How do you get a nanobody to hold a surface that is at once aromatic, polar and charged? That was the problem posed by our target, a DUF3892 domain-containing protein from Oenococcus. Its strands presented tyrosine, tryptophan and histidine rings, which offer flat faces for packing but also carry hydrogen-bonding groups, and the surrounding loops mixed hydrophobic residues with acidic ones.

The target sequence was: MSKWADYLIYAVHYADEPYRKHIAEVHAHKDSGEKVDAEVYSFSKDKVVHDIENANPKITFCTIYHRDGKWYQGEQVIVEMINWEQFIKTERDGTKTDNLGNLPTY

The starting nanobody was: QVQLQESGGGLVQPGGSLRLSCAASGFTISTTSMSWVRQAPGEGREWVSSIGPLGTVRYYADSVKGRFTIARDNVKNTLYLLMDSLKSDDTAVYYCARHKIYNEYTSWGQGTQVTVSS

Computed backbone of the complex, before any changes:
């Protein structure tokens, strides 16, 4: 399958600047596979968590990066639960932090 | 159908400023990433700047950072490139382009000539 994920997160809005431990919202591009101009979404963190954990059929998210006029596939987004709190991450690290890597902020 | 029409180019002295416009029809510019790409005589196309679909994230080539600003007006369905501190190396035809999700462009304008000469 050439599709990278159902949604491609390209930017993050942190709830707690300058600390950048908690994401409030993300901007994501929907990869429909059918359109050249896929829809763009603003998702709350809670919506991302809900979609990853509860959607049927399964909904996938990955990060994408822009560099020198090109887009590159990033990493799959997962949910890690620590002390009854849920965090969105590209890698389990046991921290109470949302961490989608080094994406542009807004 | 999809159309992109650039305007605002011209002859300008080094250190001068220009504002390029790209009027879009056949689609809504707030639903896709848009770019400016330029081509100097005898050279390939060079990416200049991009703006994300929601307009909150902007990207610039190293050669233009701090001098150029990409912007858009969703009411007018128009993309802009504000160029300050122009140099002779900025001389080129400037095209606006509509992105696919990945690394392909689906539509291009006809271009507008920018000439920086003393």
């Amino acid at each position: 399958m050439s599709k990278w994920a159902d949604y491609l997160i390209y930017a993050v809005h942190y709830a707690d600047e300058p600390y950048r431990k908690h994401i409030a919202e993300v901007h994501a591009h929907k990869d429909s596979g059918e359109k050249v101009d896929a829809e763009v979404y603003s998702f709350s963190k809670d919506k991302v968590v809900h979609d990853i954990e509860n959607a049927n059929p399964k909904i996938t998210f990955c990060t994408i990066y822009h560099r020198d006029g090109k887009w590159y596939q990033g990493e799959q987004v997962i949910v890690e639960m620590i002390n009854w709190e849920q965090f969105i991450k590209t890698e389990r690290d046991g921290t109470k932090t949302d961490n989608l890597g080094n994406l542009p902020t807004y | 159908q999809v159309q992109l029409q650039e305007s605002g180019g011209g002859l300008v002295q080094p250190g001068g400023s220009l504002r390029l416009s790209c009027a879009a029809s056949g689609f809504t510019i707030s639903t896709t990433s848009m770019s400016w790409v330029r081509q100097a005589p005898g050279e390939g196309r060079e990416w200049v700047s991009s703006i994300g679909p929601l307009g909150t994230v902007r990207y610039y080539a190293d050669s233009v950072k701090g001098r150029f600003t990409i912007a858009r007006d969703n009411v007018k369905n128009t993309l802009y490139l504000l160029m300050d501190s122009l140099k002779s190396d900025d001389t080129a035809v400037y095209y606006c382009a509509r992105h696919k999700i990945y690394n392909e462009y689906t539509s291009w304008g006809q271009g507008t000539q920018v000439t920086v000469s003393s």

All structures and binding outcomes here were computed, and experiments might tell a different story. Residue numbers run sequentially along each chain, with no antibody numbering scheme.

## Variant 1: T32D

We begin in the binder's CDR1, where T32D put a carboxylate in place of a threonine that only grazed target D37. Applied to the starting design, the mutation was predicted to be neutral for binding, and it was not kept.

The aspartate just brushed target A38, and binder P53 lost its packing against target Y10. Position 32 was probably too peripheral for the new charge to matter much.

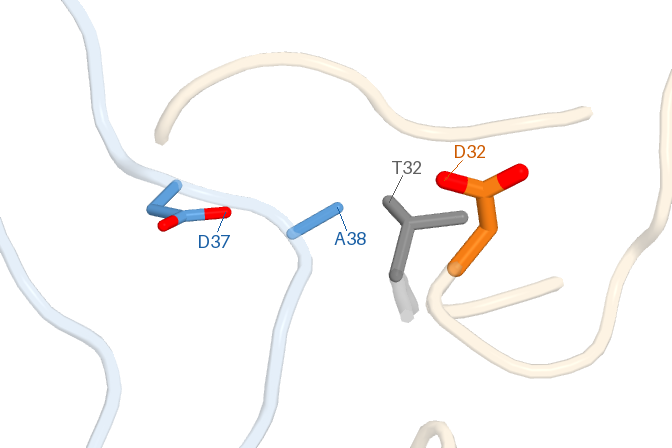
T32D near target D37 and A38, with the old side chain in gray, the new one in orange and target residues in blue. In every panel, a dashed line is a polar contact in that particular model; a bond that most other predictions lack is treated as absent in the text.

## Variant 2: P53V

In CDR2, P53V replaced a proline that rested against target Y10 and V40. This variant showed poorer predicted binding than the start, which remained the best design so far.

The complex could not be modelled with confidence, so there were no new contacts to interpret. Proline restricts the backbone, and one possibility is that the loop relied on that restraint.

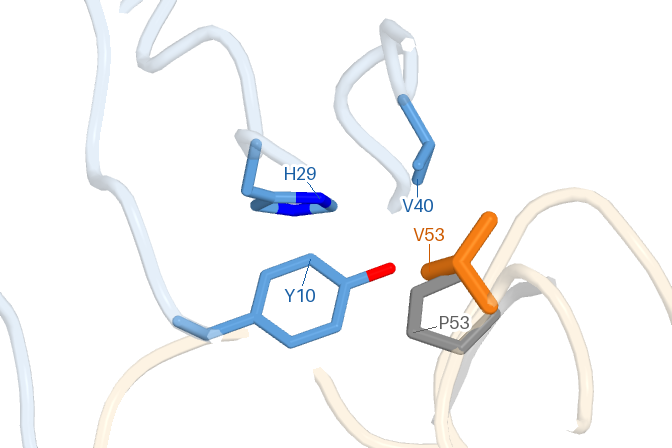
P53V laid onto the earlier design's pose, with target Y10, H29 and V40.

## Variant 3: K100T

Over in CDR3, K100T shortened a lysine that lay against target V36 and removed its charge. The prediction for K100T: a far better binder, and the new best design so far.

The threonine packed against both K35 and V36 of the target. Elsewhere, binder I101 reached target I64, binder Y102 reached target E34, and the backbone of binder P53 gained a hydrogen bond to target Y10. A compact, neutral residue may have let the loop settle beside target K35, where another lysine would be unwelcome.

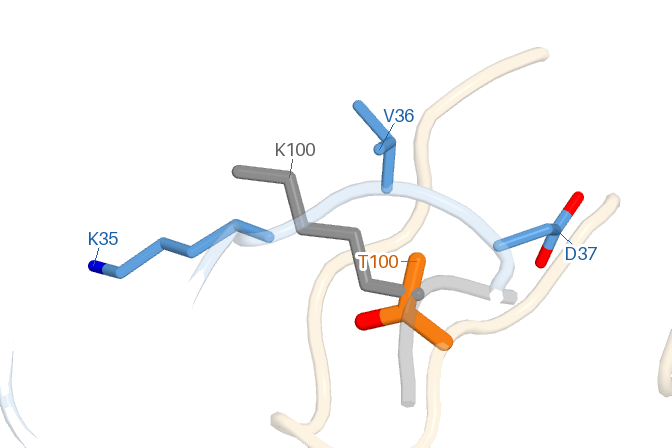
K100T with target K35, V36 and D37.

## Variant 4: Y102V

With K100T carried forward, Y102V removed a CDR3 tyrosine that hydrogen-bonded to target D31 and lay along target G33, E34 and K35. In silico, the mutation sharply lowered affinity for the target, and it was dropped.

Valine touched only target M1. Binder V57 picked up target Y10, but binder P53 lost its contacts with that ring, and binder E104 stopped packing against target K35. Most likely, valine lacked both the reach and the hydroxyl needed to engage this target loop.

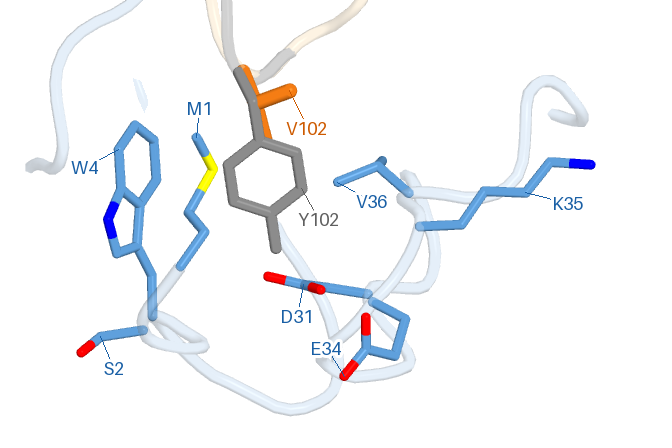
Y102V with target M1, S2, W4, D31, E34, K35 and V36.

## Variant 5: V57F, Y59L and N103W

Here V57F, Y59L and N103W came together. In CDR2, V57 had touched target P104, while Y59 had spanned target H66, W71 and P104. In CDR3, N103 had packed against target K70 and W71 and hydrogen-bonded to the latter's backbone. Applied to the best design so far, the combination was predicted to disfavor binding strongly, and it was set aside.

No reliable pose emerged. The larger rings may have crowded the interface, or the tyrosine may have been missed, but we cannot blame any one mutation.

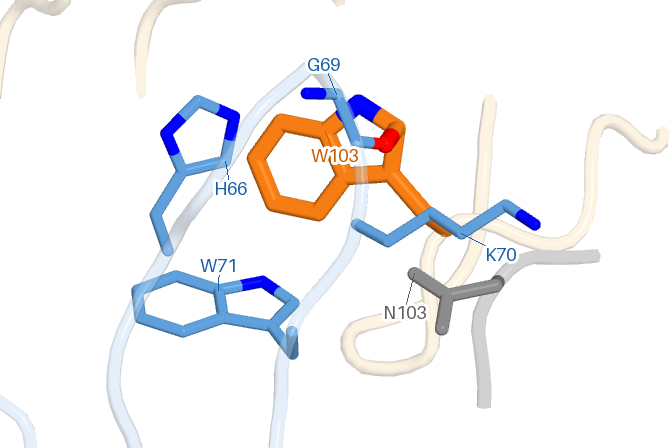
N103W with target H66, G69, K70 and W71.

## Variant 6: P53M

P53M put a long, flexible side chain in place of the CDR2 proline, which by now contacted target Y10, H29 and V40 and made a backbone hydrogen bond to Y10. The variant showed much poorer predicted binding and was not retained.

Methionine lay against target H29, A38 and V40, but not Y10. Binder T56 lost its hydrogen bond to target H27, and binder Y102 came away from target E34 and K35. That spread suggests a shift in how the nanobody sat.

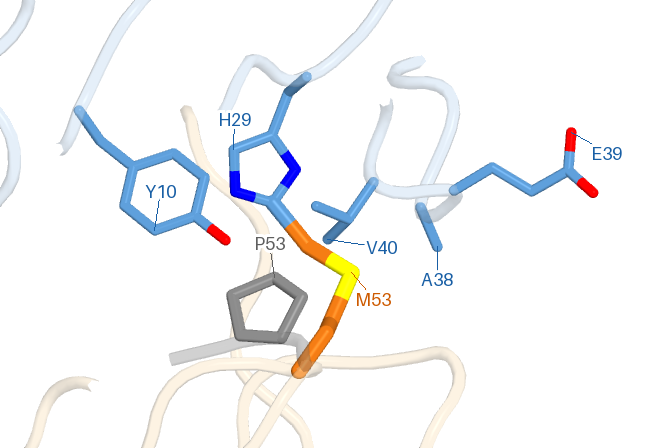
P53M with target Y10, H29, A38, E39 and V40.

## Variant 7: P53L

What about leucine against that same patch of target Y10, H29 and V40? The computed result for P53L: a worse binder, so proline stayed.

Leucine kept target H29 and V40 but lost Y10, while binder Y102 and E104 gave up packing around target K35. Hydrophobic bulk apparently could not stand in for the proline ring.

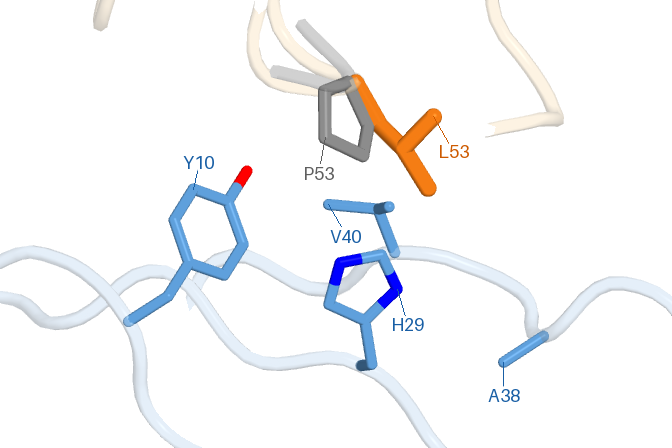
P53L with target Y10, H29, A38 and V40.

## Variant 8: P53V with T100 in place

P53V then returned, this time in the design carrying K100T, where the proline touched target Y10, H29 and V40. In silico, it lowered affinity greatly, and the best design so far was unchanged.

Valine contacted only target V40. Binder Y59 lost target P104, binder E104 lost its salt bridge to target K35, and binder D62 came close to the like-charged target D68. With valine, methionine and leucine all disfavored, I would infer that proline supplied a loop shape or compact fit that the others could not.

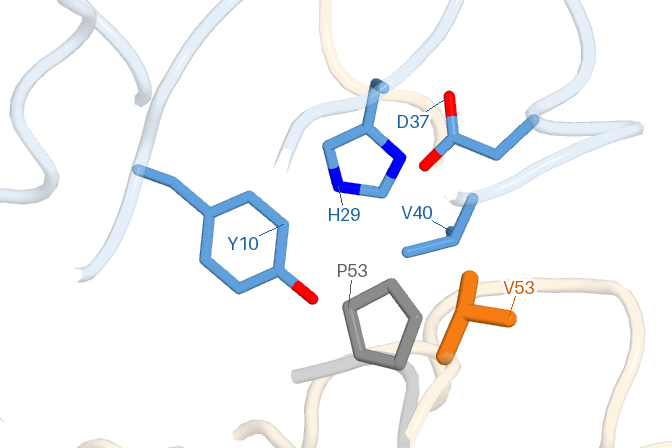
P53V with target Y10, H29, D37 and V40.

## Variant 9: T56Q

Further along CDR2, T56Q lengthened a residue that hydrogen-bonded to target H27 and packed against target H27 and Y106. Applied to the best design so far, it disfavored binding in the model and was discarded.

Glutamine made the same contacts, so these did not explain the result. The backbone hydrogen bond from binder P53 to target Y10 disappeared, though its importance was unclear. A longer side chain might simply cost more to hold still.

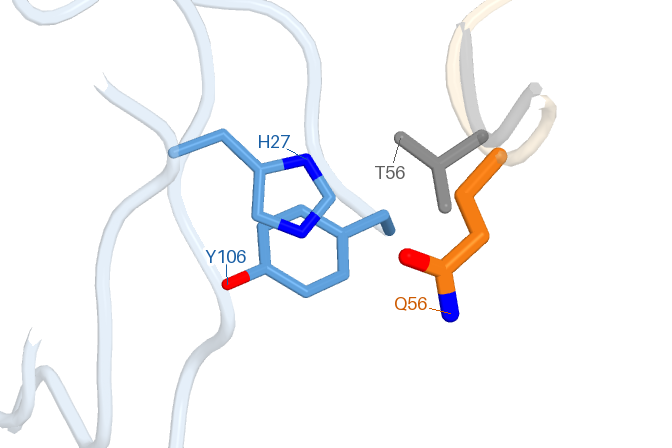
T56Q with target H27 and Y106.

## Variant 10: S33G

Back in CDR1, S33G removed a side chain that only skimmed target W71. The variant showed essentially unchanged predicted binding, and serine was retained.

Glycine had no lasting contact with the target, suggesting that the serine had contributed little. Notice that binder P53 also lost its packing and hydrogen bond to target Y10, at no evident cost. Those contacts alone were therefore unlikely to explain the earlier declines.

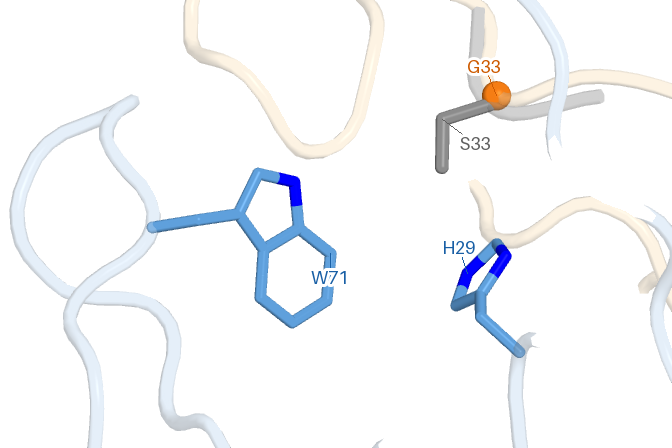
S33G with target H29 and W71.

## Variant 11: G52D

G52D added an acidic side chain in CDR2, where glycine had made no consistent contact with the target. The prediction for G52D: a better binder, so it joined K100T in the best design so far.

The aspartate packed against target Y10 and hydrogen-bonded to it, while binder P53 gave up its own contacts there. A carboxylate is a good acceptor for a tyrosine hydroxyl, and this pairing plausibly outweighed a close approach between binder D62 and target D68.

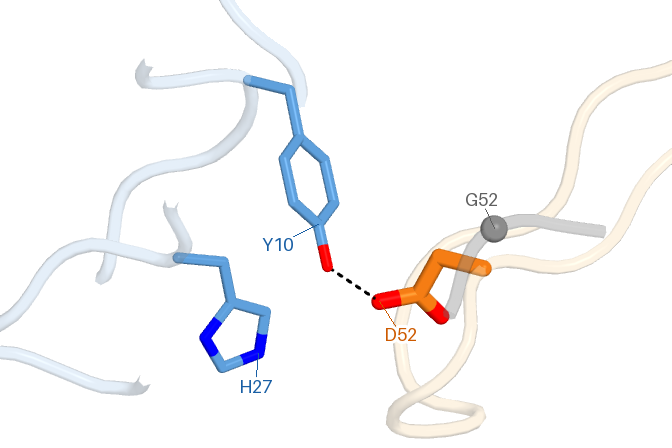
G52D with target Y10 and H27.

## Variant 12: T56S

On that background, T56S trimmed a methyl group from the threonine that hydrogen-bonded to target H27 and leaned on target Y106. In silico, it left affinity about the same, and threonine stayed.

Serine preserved both interactions. Taken with the glutamine result, this suggests that a short hydroxyl side chain suited the position and that the methyl was dispensable.

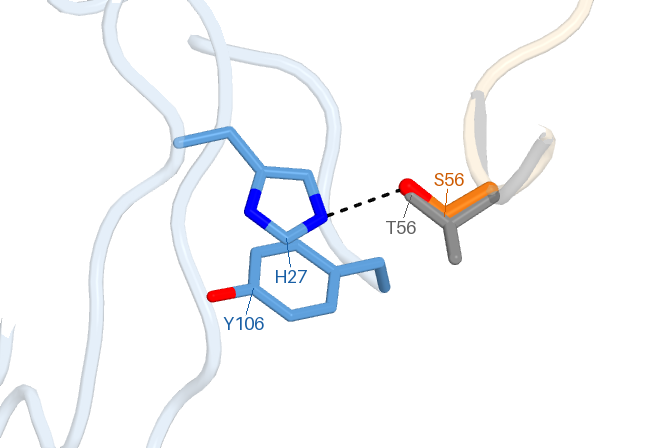
T56S with target H27 and Y106.

## Variant 13: D52N

D52N turned the binder's aspartate, with its packing and hydrogen bond to target Y10, into a neutral amide of similar size. Applied to the best design so far, it was predicted to disfavor binding heavily, and aspartate was kept.

Asparagine still touched target Y10, but the hydrogen bond was gone. Binder T32 and T100 also lost contacts with target D37, although binder Y102 gained target W4. Because the shape hardly changed, the likely explanation is that the carboxylate was the stronger acceptor.

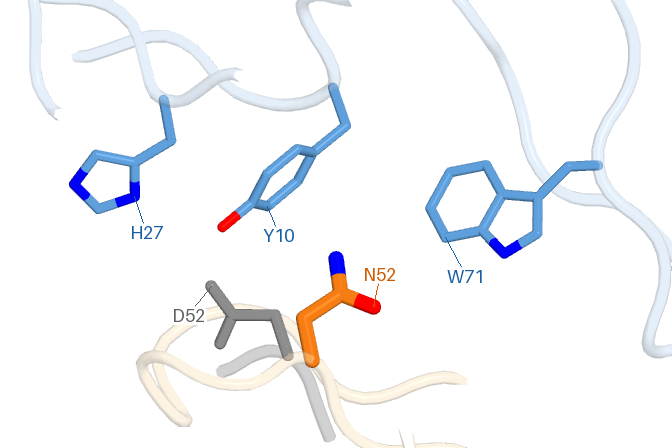
D52N with target Y10, H27 and W71.

## Variant 14: S33I, H99E and N103D

This variant combined S33I in CDR1 with H99E and N103D in CDR3. Binder S33 had only grazed target H29, and binder H99 had brushed target D37 and G69. Binder N103 had packed against target K70 and W71, with a hydrogen bond to the W71 backbone. The variant showed better predicted binding, and all three mutations were carried forward.

Isoleucine packed against target H29 and W71, glutamate hydrogen-bonded to target H66 and W71, and the new aspartate made no stable contact. Binder I101 gained target W4 and V36, and binder Y102 gained target M1. Binder D62 moved clear of target D68, while binder T32 and T100 lost contacts with target D37.

Covering the target's rings while pairing with their nitrogens may have more than repaid the losses, but no single mutation can take the credit.

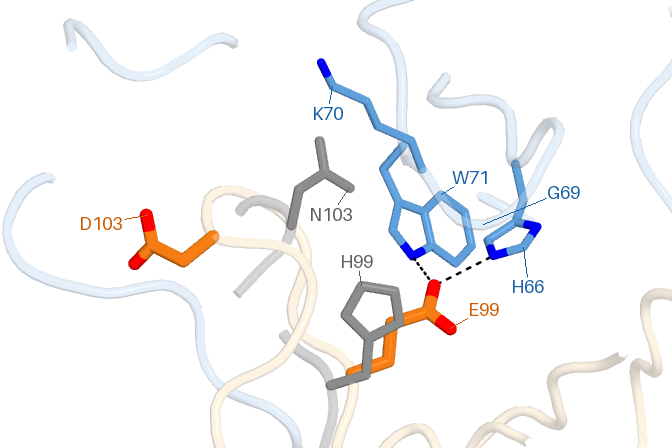
H99E and N103D with target H66, G69, K70 and W71.

## Variant 15: Y59N

Y59N put a small amide in place of the CDR2 tyrosine lying across target H66, W71 and P104. The modelled result for Y59N: a worse binder, which was not taken further.

Asparagine reached only target H66. The broad aromatic ring had probably bridged a patch that a short polar group could not cover.

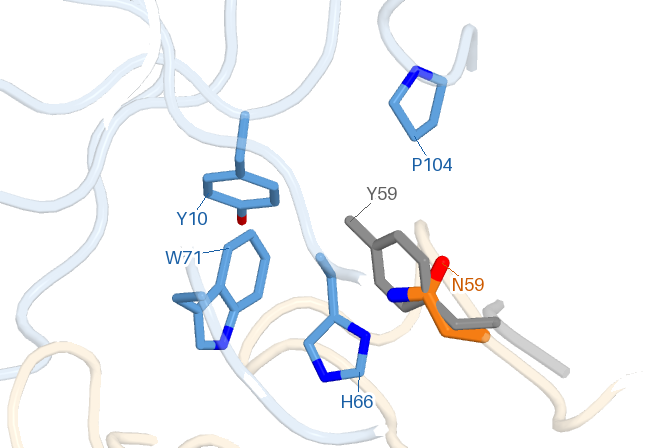
Y59N with target Y10, H66, W71 and P104.

## Variant 16: T31K, T32A and E99L

T31K and T32A in CDR1 came with E99L in CDR3. Binder T31 had lightly touched target A38 and E39, binder T32 had grazed target A38, and binder E99 had hydrogen-bonded to target H66 and W71. In silico, the combination lowered affinity, and the best design so far stood.

Lysine and alanine made only glancing contacts around target D37, and leucine merely brushed target G69 and W71. Binder R98 gained a salt bridge to target D37, and binder T100 gained packing against target K35 and V36, but binder I101 lost target W4, V36 and W71. Losing the glutamate's hydrogen bonds is a plausible cause, though E99L was never tested alone.

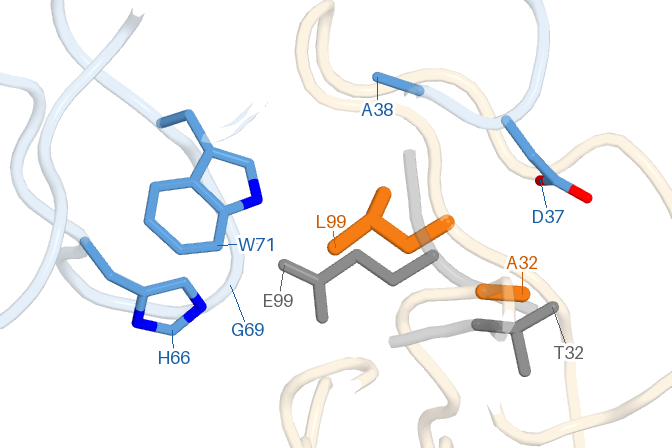
E99L and T32A with target D37, A38, H66, G69 and W71.

## The overall best design

The best design of the series was variant 14, carrying S33I, G52D, H99E, K100T and N103D. It was predicted to bind far better than the start, and its interface was modelled with confidence.

Its sequence was: QVQLQESGGGLVQPGGSLRLSCAASGFTISTTIMSWVRQAPGEGREWVSSIDPLGTVRYYADSVKGRFTIARDNVKNTLYLLMDSLKSDDTAVYYCARETIYDEYTSWGQGTQVTVSS

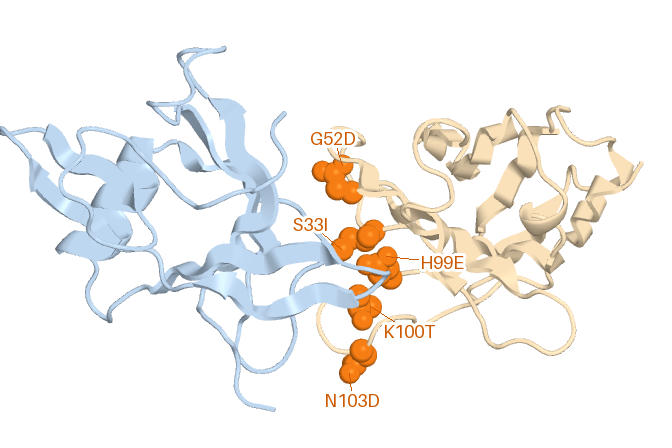
The whole final complex, with the target in pale blue, the binder in pale orange and the side chains that differ from the start as orange spheres.

So what did this target want from a binder? In CDR2, the predictions favored aspartate at 52 to hydrogen-bond with target Y10, proline at 53 against target H29 and V40, a short hydroxyl side chain at 56 beside target H27, and tyrosine at 59 across target H66, W71 and P104.

In CDR3, they favored threonine over lysine at 100, and a tyrosine at 102 that could reach target D31. Hydrophobic isoleucine at 33 and acidic glutamate at 99, both meeting target W71, were favored as a set with aspartate at 103. Binder W47, L54 and I101 added packing, and binder E104 formed a salt bridge with target K70, but alternatives to these went untested.

The predictions argued against swapping proline 53 for larger aliphatic residues, neutralizing aspartate 52, lengthening residue 56 to glutamine, or shrinking tyrosine 59 or 102. Overall, they favored a binder that covered the target's rings and also gave their polar groups hydrogen-bonding partners.